Variants of a minibinder against an HK97 gp10 family phage protein

The target, an HK97 gp10 family phage protein from Burkholderiales: MTTKVNVDGFVQGLRATRAKIRRAARPAAQAAAEHCYSLARLYVPISEEAHTFYGRQSKKTGVTYHFSPGTLRDAIYQVYSKSNSTAGRATYHLSWNHTKAPYGYMVHNGTSRAPAHPFITRAMNAGKPDALKIMKAEFIARVQE

The starting minibinder, 63 residues long: MIMELQDTADGSLYFWAVRKGERQLITRIAPDGTETPNPNYSEEEIEAQERADYEELDDYMEA

A model of the two together, with the target as the first chain:
């Protein structure tokens, strides 16, 4: 069986010490996640005016929520997920802070009155080819240190 | 929705959609670059389900 071939930054990392492999996995995943994060911030629409939001919680509290332009873009985040990561598996989340911008669902999925702008999904689809290249390059660099 | 990018020790790259605590595989990319999409994942169904969840919430005021 020929495994080498498949020799790339990830496979070459298998010859490093276990510590080097573990140290390389998170920065490689982070670099790929940052790429997709940048695309999501590029794709998210920014309204020209502030939004007033009256949600389910508003009916209970009487509080109306006001959101300035760019709040959703600024609510987009990427973060390392400890609970979904192990020594050999680095997991990053890409989403938006639903407390800061709860209306993000309407933007992402659309409403009966507005078309969808699925900025997270678009970021993933556009970023997939580059994310793999970025992760491989980072793994190679980190293992060769 | 939370999108997960997951790198595994064998060099595979996974993308997951996470909704209400549940994970559904979108696609896997093997170390050689071969992508194997999950045939049971439907972006249209996910968008429709999330839109339906939204319509169960209270009305919104829009600018």
């Amino acid at each position: 069986m020929t495994t080498k071939v498949n020799v790339d930054g990830f496979v070459q990392g298998l010859r490093a010490t276990r510590a080097k492999i573990r140290r390389a996995a998170r920065p490689a995943a982070q670099a790929a996640a940052e790429h997709c994060y940048s695309l999501a911030r590029l794709y998210v629409p920014i309204s020209e005016e502030a939004h007033t939001f009256y949600g389910r919680q508003s009916k209970k509290t009487g509080v109306t929520y006001h959101f300035s332009p760019g709040t959703l873009r600024d609510a987009i985040y990427q973060v390392y997920s400890k609970s979904n990561s192990t020594a050999g598996r680095a997991t990053y989340h890409l989403s938006w802070n639903h407390t800061k911008a709860p209306y993000g669902y309407m933007v992402h999925n659309g409403t009966s009155r507005a078309p969808a702008h699925p900025f997270i999904t678009r970021a993933m689809n556009a970023g997939k080819p580059d994310a793999l290249k970025i992760m491989k390059a980072e793994f190679i660099a980190r293992v060769q240190e | 929705m939370i999108m997960e990018l997951q790198d595994t020790a064998d060099g595979s790259l996974y993308f997951w959609a996470v909704r209400k605590g549940e994970r559904q595989l979108i696609t896997r990319i093997a170390p050689d670059g071969t992508e194997t999409p999950n045939p049971n994942y439907s972006e249209e169904e996910i968008e429709a389900q999330e839109r339906a969840d939204y319509e169960e919430l209270d009305d919104y005021m829009e600018a």

The site combined an exposed strand edge with the helices beside it. The binder's first strand paired with target A90, Y92 and L94, and its sheet turned side chains toward target A29, A32, M124, K128 and M135. The binder's helix lay against target M106 and N109, and its tail reached target F53. All structures and binding outcomes described here were computed, not measured.

The first candidate was D7V. Binder D7 paired with the backbone of target A90 and rested against A29 and M135. The swap was predicted to be highly beneficial for binding. Valine kept those contacts and added target A28 and F139, probably because this nonpolar pocket suited a strand-favoring hydrocarbon far better than a carboxylate stripped of water. This became the running best.

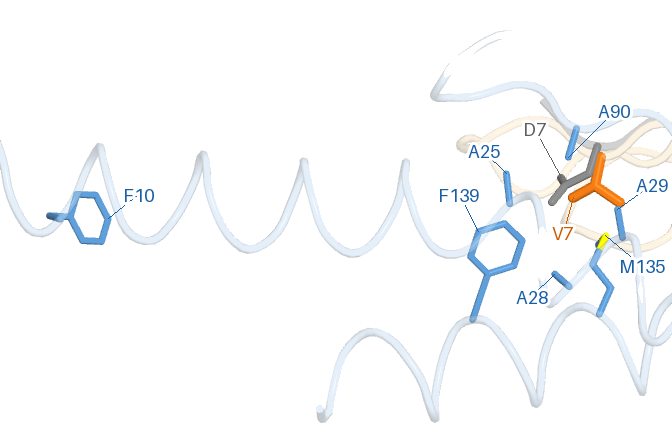
D7V, with the old side chain gray, the new one orange, and target residues including A28, A29, M135 and F139 blue. In every panel, a dashed line is a polar contact in that particular model; the text goes by what most predictions agree on, which may be fewer bonds.

Next came M1N+E43S+L57W+Y60T. Binder M1 and E43 hydrogen-bonded to target S95 and T121, respectively, while L57 and Y60 in the tail only grazed the surface. The predicted effect was that binding got neither stronger nor weaker. N1 met target H108 and W57 met target F53, Y65 and M106, but S43 and T60 made no lasting contact, so gains and losses may have cancelled.

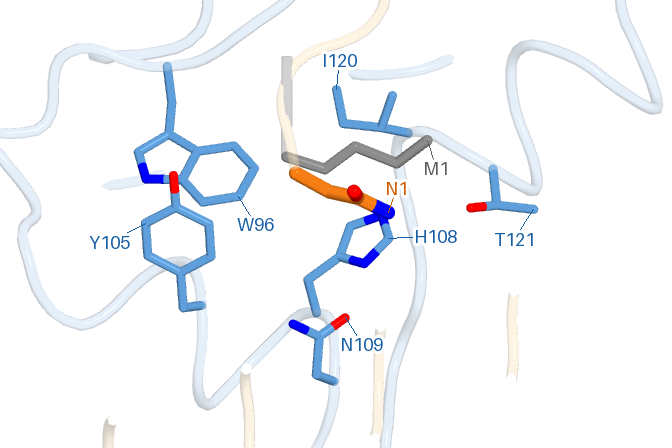
M1N near target W96, Y105, H108 and I120.

R23Y changed a third-strand residue that just brushed target N84. Were the binder to take it on, no change in binding would be expected. Tyrosine hydrogen-bonded to N84, but the binder's helix lost contacts with target T121 and N109.

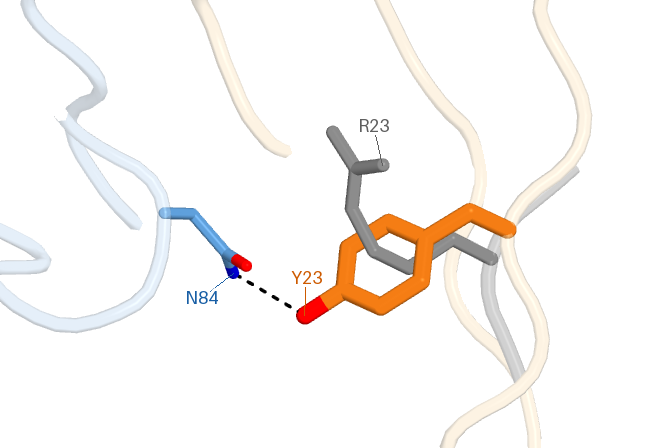
R23Y beside target N84.

In L5W+E43L+D58L+D59M, binder L5 had sat against target A29 and A32, E43 against target T121, and the aspartates loosely near target G55. Judged against the running best, the set greatly diminished predicted binding. No reliable complex emerged. Tryptophan may have been too large beside the paired strand, though the other swaps could have contributed.

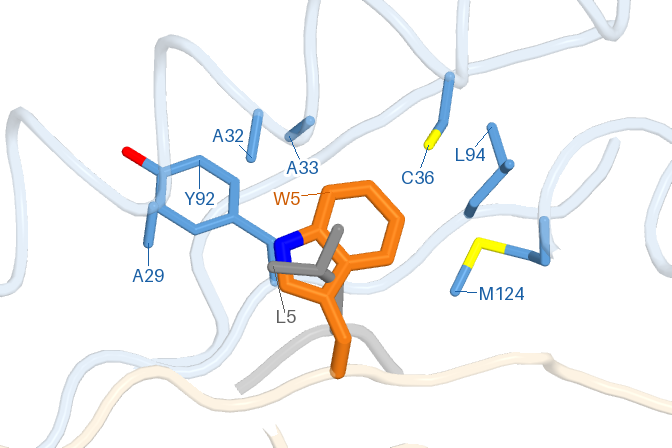
L5W among target A29, A32, Y92 and L94.

E50H replaced a helix glutamate that touched target Y105 and hydrogen-bonded to N109. It was predicted to be neutral. Histidine leaned on N109 without the hydrogen bond, suggesting that this bond was dispensable.

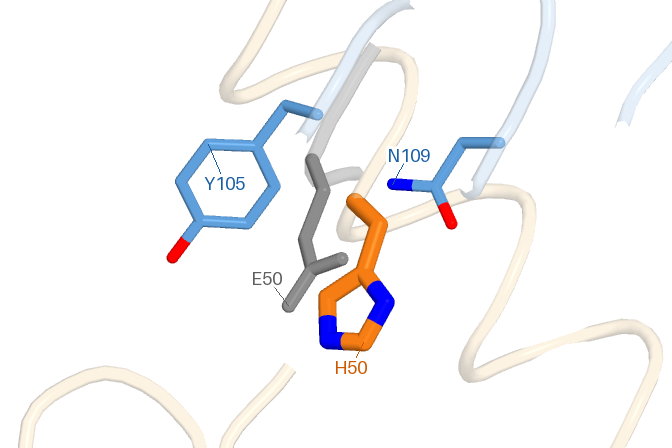
E50H beside target Y105 and N109.

D58V altered a tail residue that skimmed target Y54, G55 and R56. Its expected effect was to leave binding about as strong as before. Valine settled against target F53 and G55, perhaps too exposed a spot to reward a nonpolar group.

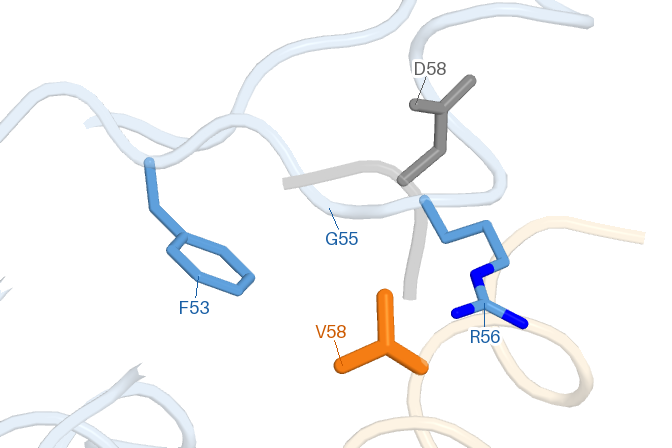
D58V near target F53, G55 and R56, with the old binder laid onto the new pose.

Y54L removed a ring on the binder's helix that lay against target Y105 and M106. The modelled result was no appreciable change in binding. Leucine touched the same residues, so an aliphatic group apparently sufficed.

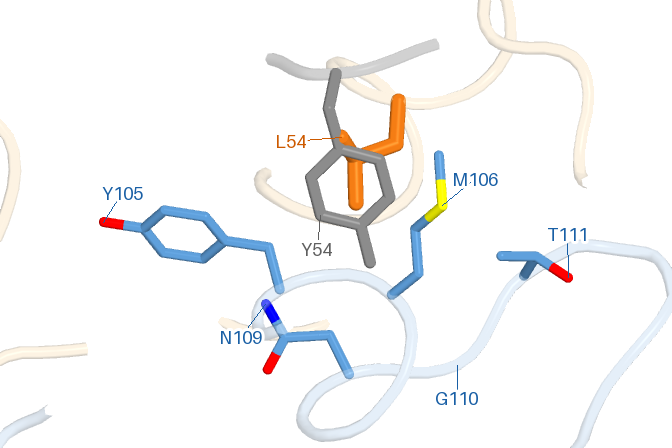
Binder Y54L near target Y105 and M106.

In F15G+E43I, binder F15 had covered target M124 and K128 from the second strand, and E43 had bonded to target T121. Against the running best, the pair conferred no change in predicted binding. Isoleucine still touched T121, while glycine lost the ring's contacts. Binder L5 now reached target M124, which may have compensated.

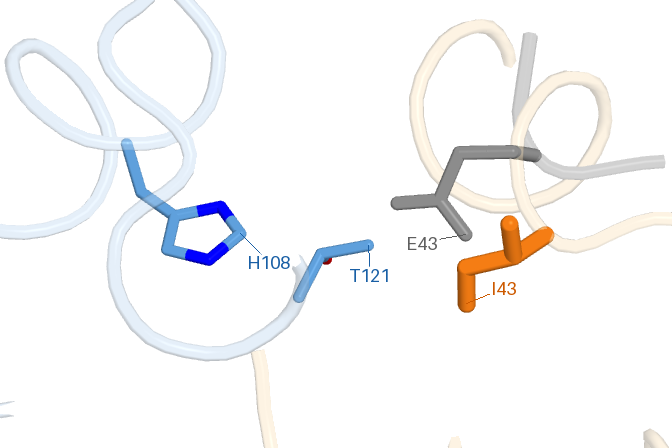
E43I near target H108 and T121.

E47M changed a helix residue resting on target N109. It was predicted to be beneficial. Methionine kept that contact and gained a backbone hydrogen bond with N109; its flexible, uncharged side chain plausibly let the helix seat more closely. The swap joined D7V in the running best.

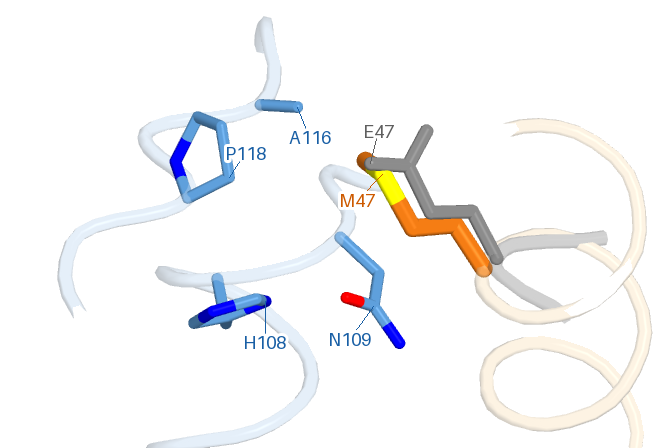
E47M among target H108, N109, A116 and P118.

D32R+E50R replaced a loop aspartate at the fringe of target K136 and the glutamate beside target Y105 and N109. The predicted effect was stronger binding. R32 had no stable partner, R50 lay along Y105 and N109 without the hydrogen bond, and binder I2 shifted onto target S95 and W96. These contacts did not clearly explain the gain or assign it to either swap. Both were carried forward.

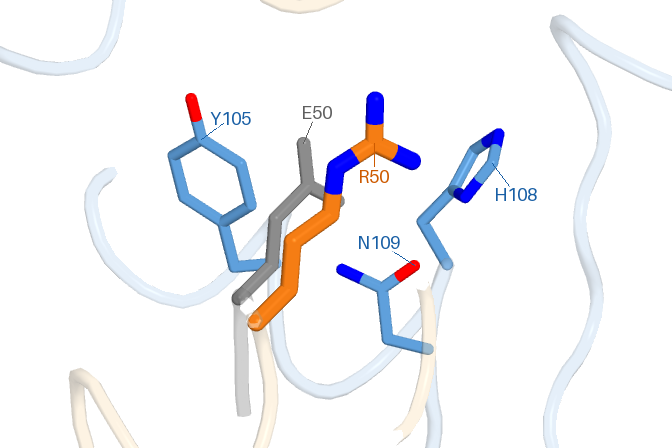
E50R beside target Y105, H108 and N109.

L57S changed a tail residue that by now made a backbone hydrogen bond with target K59. Were the binder to adopt it, the expected result would be unchanged binding. Serine only brushed target R56, suggesting that the lost bond mattered little.

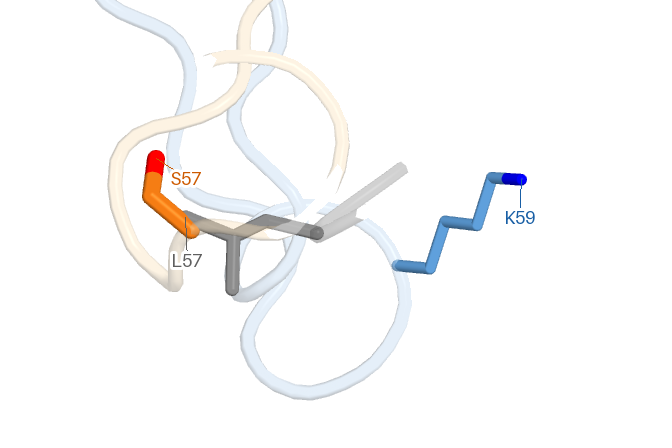
L57S near target K59.

V7A+E35R+Y54W+D59E spanned the interface. Binder V7 occupied the pocket at target M135 and F139, E35 and D59 formed salt bridges with target K128 and K59, and binder Y54 lay on target Y105 and M106. Compared with the running best, predicted binding was far weaker. The binder could not be placed reliably. An underfilled pocket, charge repulsion at K128 and crowding by tryptophan were all possible causes.

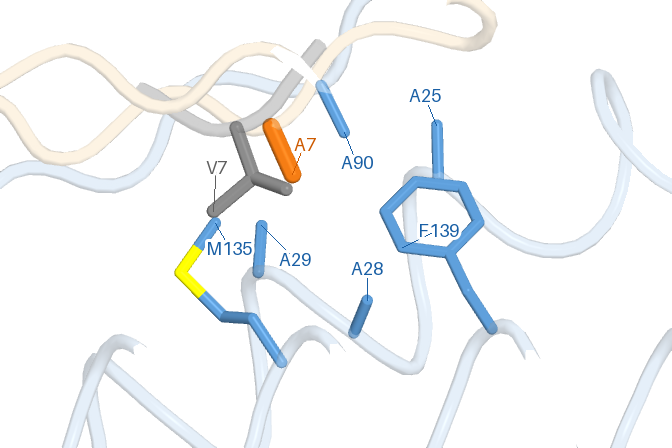
V7A among target A28, A29, M135 and F139.

R51E reversed the charge of a helix residue that bonded to the backbone of target N109 and lay across G110 and T111. It was predicted to be detrimental. Glutamate gave up those contacts and touched target Y105 instead, probably because it could not donate a hydrogen bond to a backbone carbonyl as arginine could.

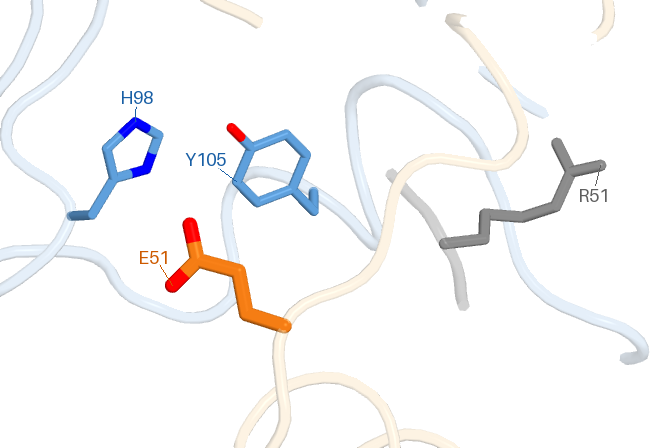
R51E near target H98 and Y105, with the old binder laid onto the new pose.

T27Y changed a third-strand residue in only glancing contact with target K128. The computed effect was much weaker binding. No dependable pose was found, and so slight an original contact did not explain the loss. The ring may have crowded the target helix, or the binder's sheet may have needed the beta-branched threonine.

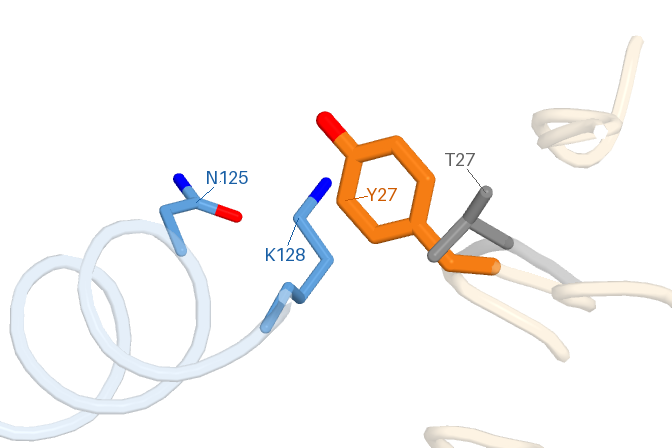
T27Y near target N125 and K128.

In M3R+I29V+R50E+L57S, binder M3 had lain on target I120 and M124, I29 on target K128 and L132, and R50 on target Y105 and N109, while L57 had bonded to target K59. The modelled result was an improvement in binding. R3 and V29 kept their predecessors' contacts, arginine presumably through its aliphatic stem. E50 regained its bond to N109, S57 made a backbone bond with target R56, and binder M1 engaged target S95, W96 and Y105. No single swap could be credited, and the whole set entered the running best.

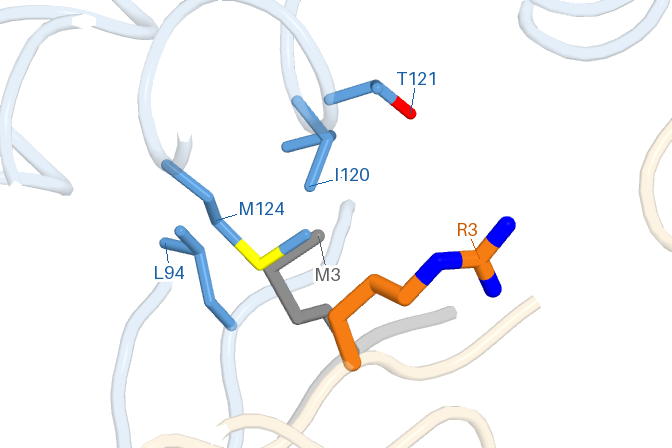
M3R among target L94, I120, T121 and M124.

E35Q neutralized the fourth-strand glutamate paired with target K128. Judged against the running best, it conferred no change in computed binding. Glutamine scarcely reached the lysine, so the salt bridge was probably worth little, as is common for solvent-exposed pairs.

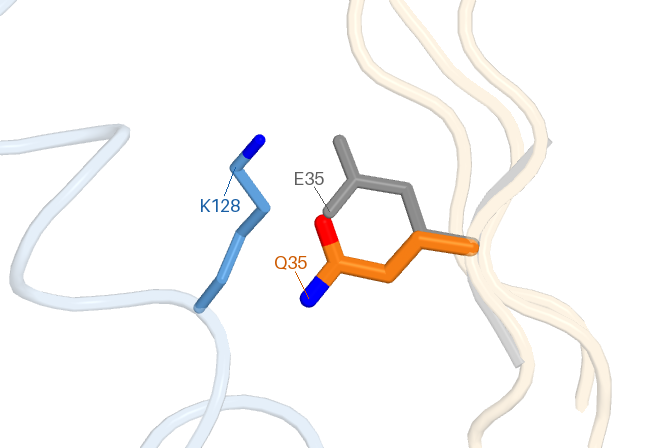
E35Q beside target K128.

In R3V+L5F+Y60H+E62D, binder R3 had touched target I120 and M124, L5 target A29 and A32, Y60 target R56, and E62 the backbone of target Y54. The set was predicted to be detrimental. V3 lost M124, and F5 moved to target A33, C36 and L94, while H60 bonded to target Y54 and D62 to target H51 and T52. Disturbed packing along the first strand may have outweighed the new tail bonds, though no swap was isolated.

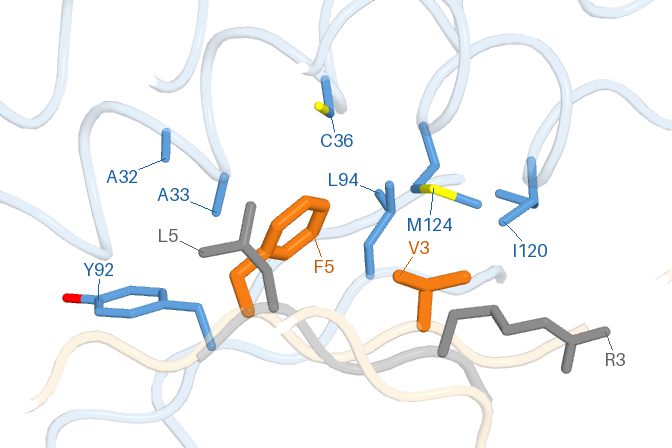
L5F and R3V among target A32, A33, C36, L94, I120 and M124.

The best design overall carried M3R+D7V+I29V+D32R+E47M+L57S and was predicted to bind far better than the start: MIRELQVTADGSLYFWAVRKGERQLITRVAPRGTETPNPNYSEEEIMAQERADYEESDDYMEA

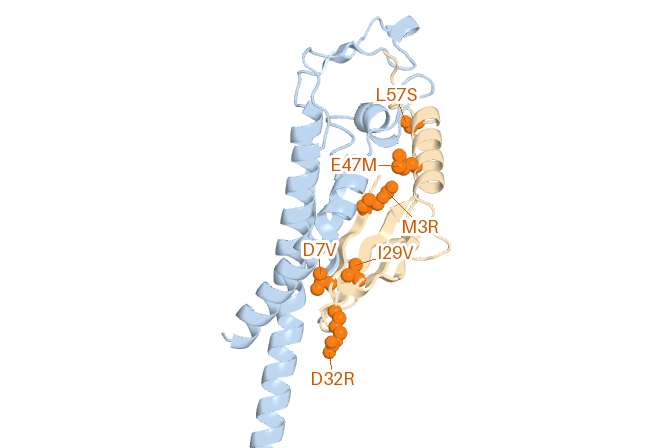
The final complex, with the target pale blue, the binder pale orange, and side chains that differ from the start as orange spheres.

The predictions favored a binder whose first strand paired with target G88 through L94 and fitted nonpolar side chains against the neighboring helices. The clearest preference was valine over aspartate at binder position 7. Leucine suited position 5, where aromatics appeared only in losing combinations, and a long side chain at position 3, methionine or arginine, reached both target I120 and M124. On the binder's helix, the predictions favored methionine at 47 and arginine at 51, facing target N109 through T111.

Binder positions 23, 43, 50, 57 and 58 were tolerant, as were 35 to glutamine and 54 to leucine, and extra tail contacts alone brought no predicted gain. The things to avoid were an acid at 7 or 51, tyrosine at 27 and, less certainly, a bulky ring at 5 or a side chain too small to fill the pocket at 7.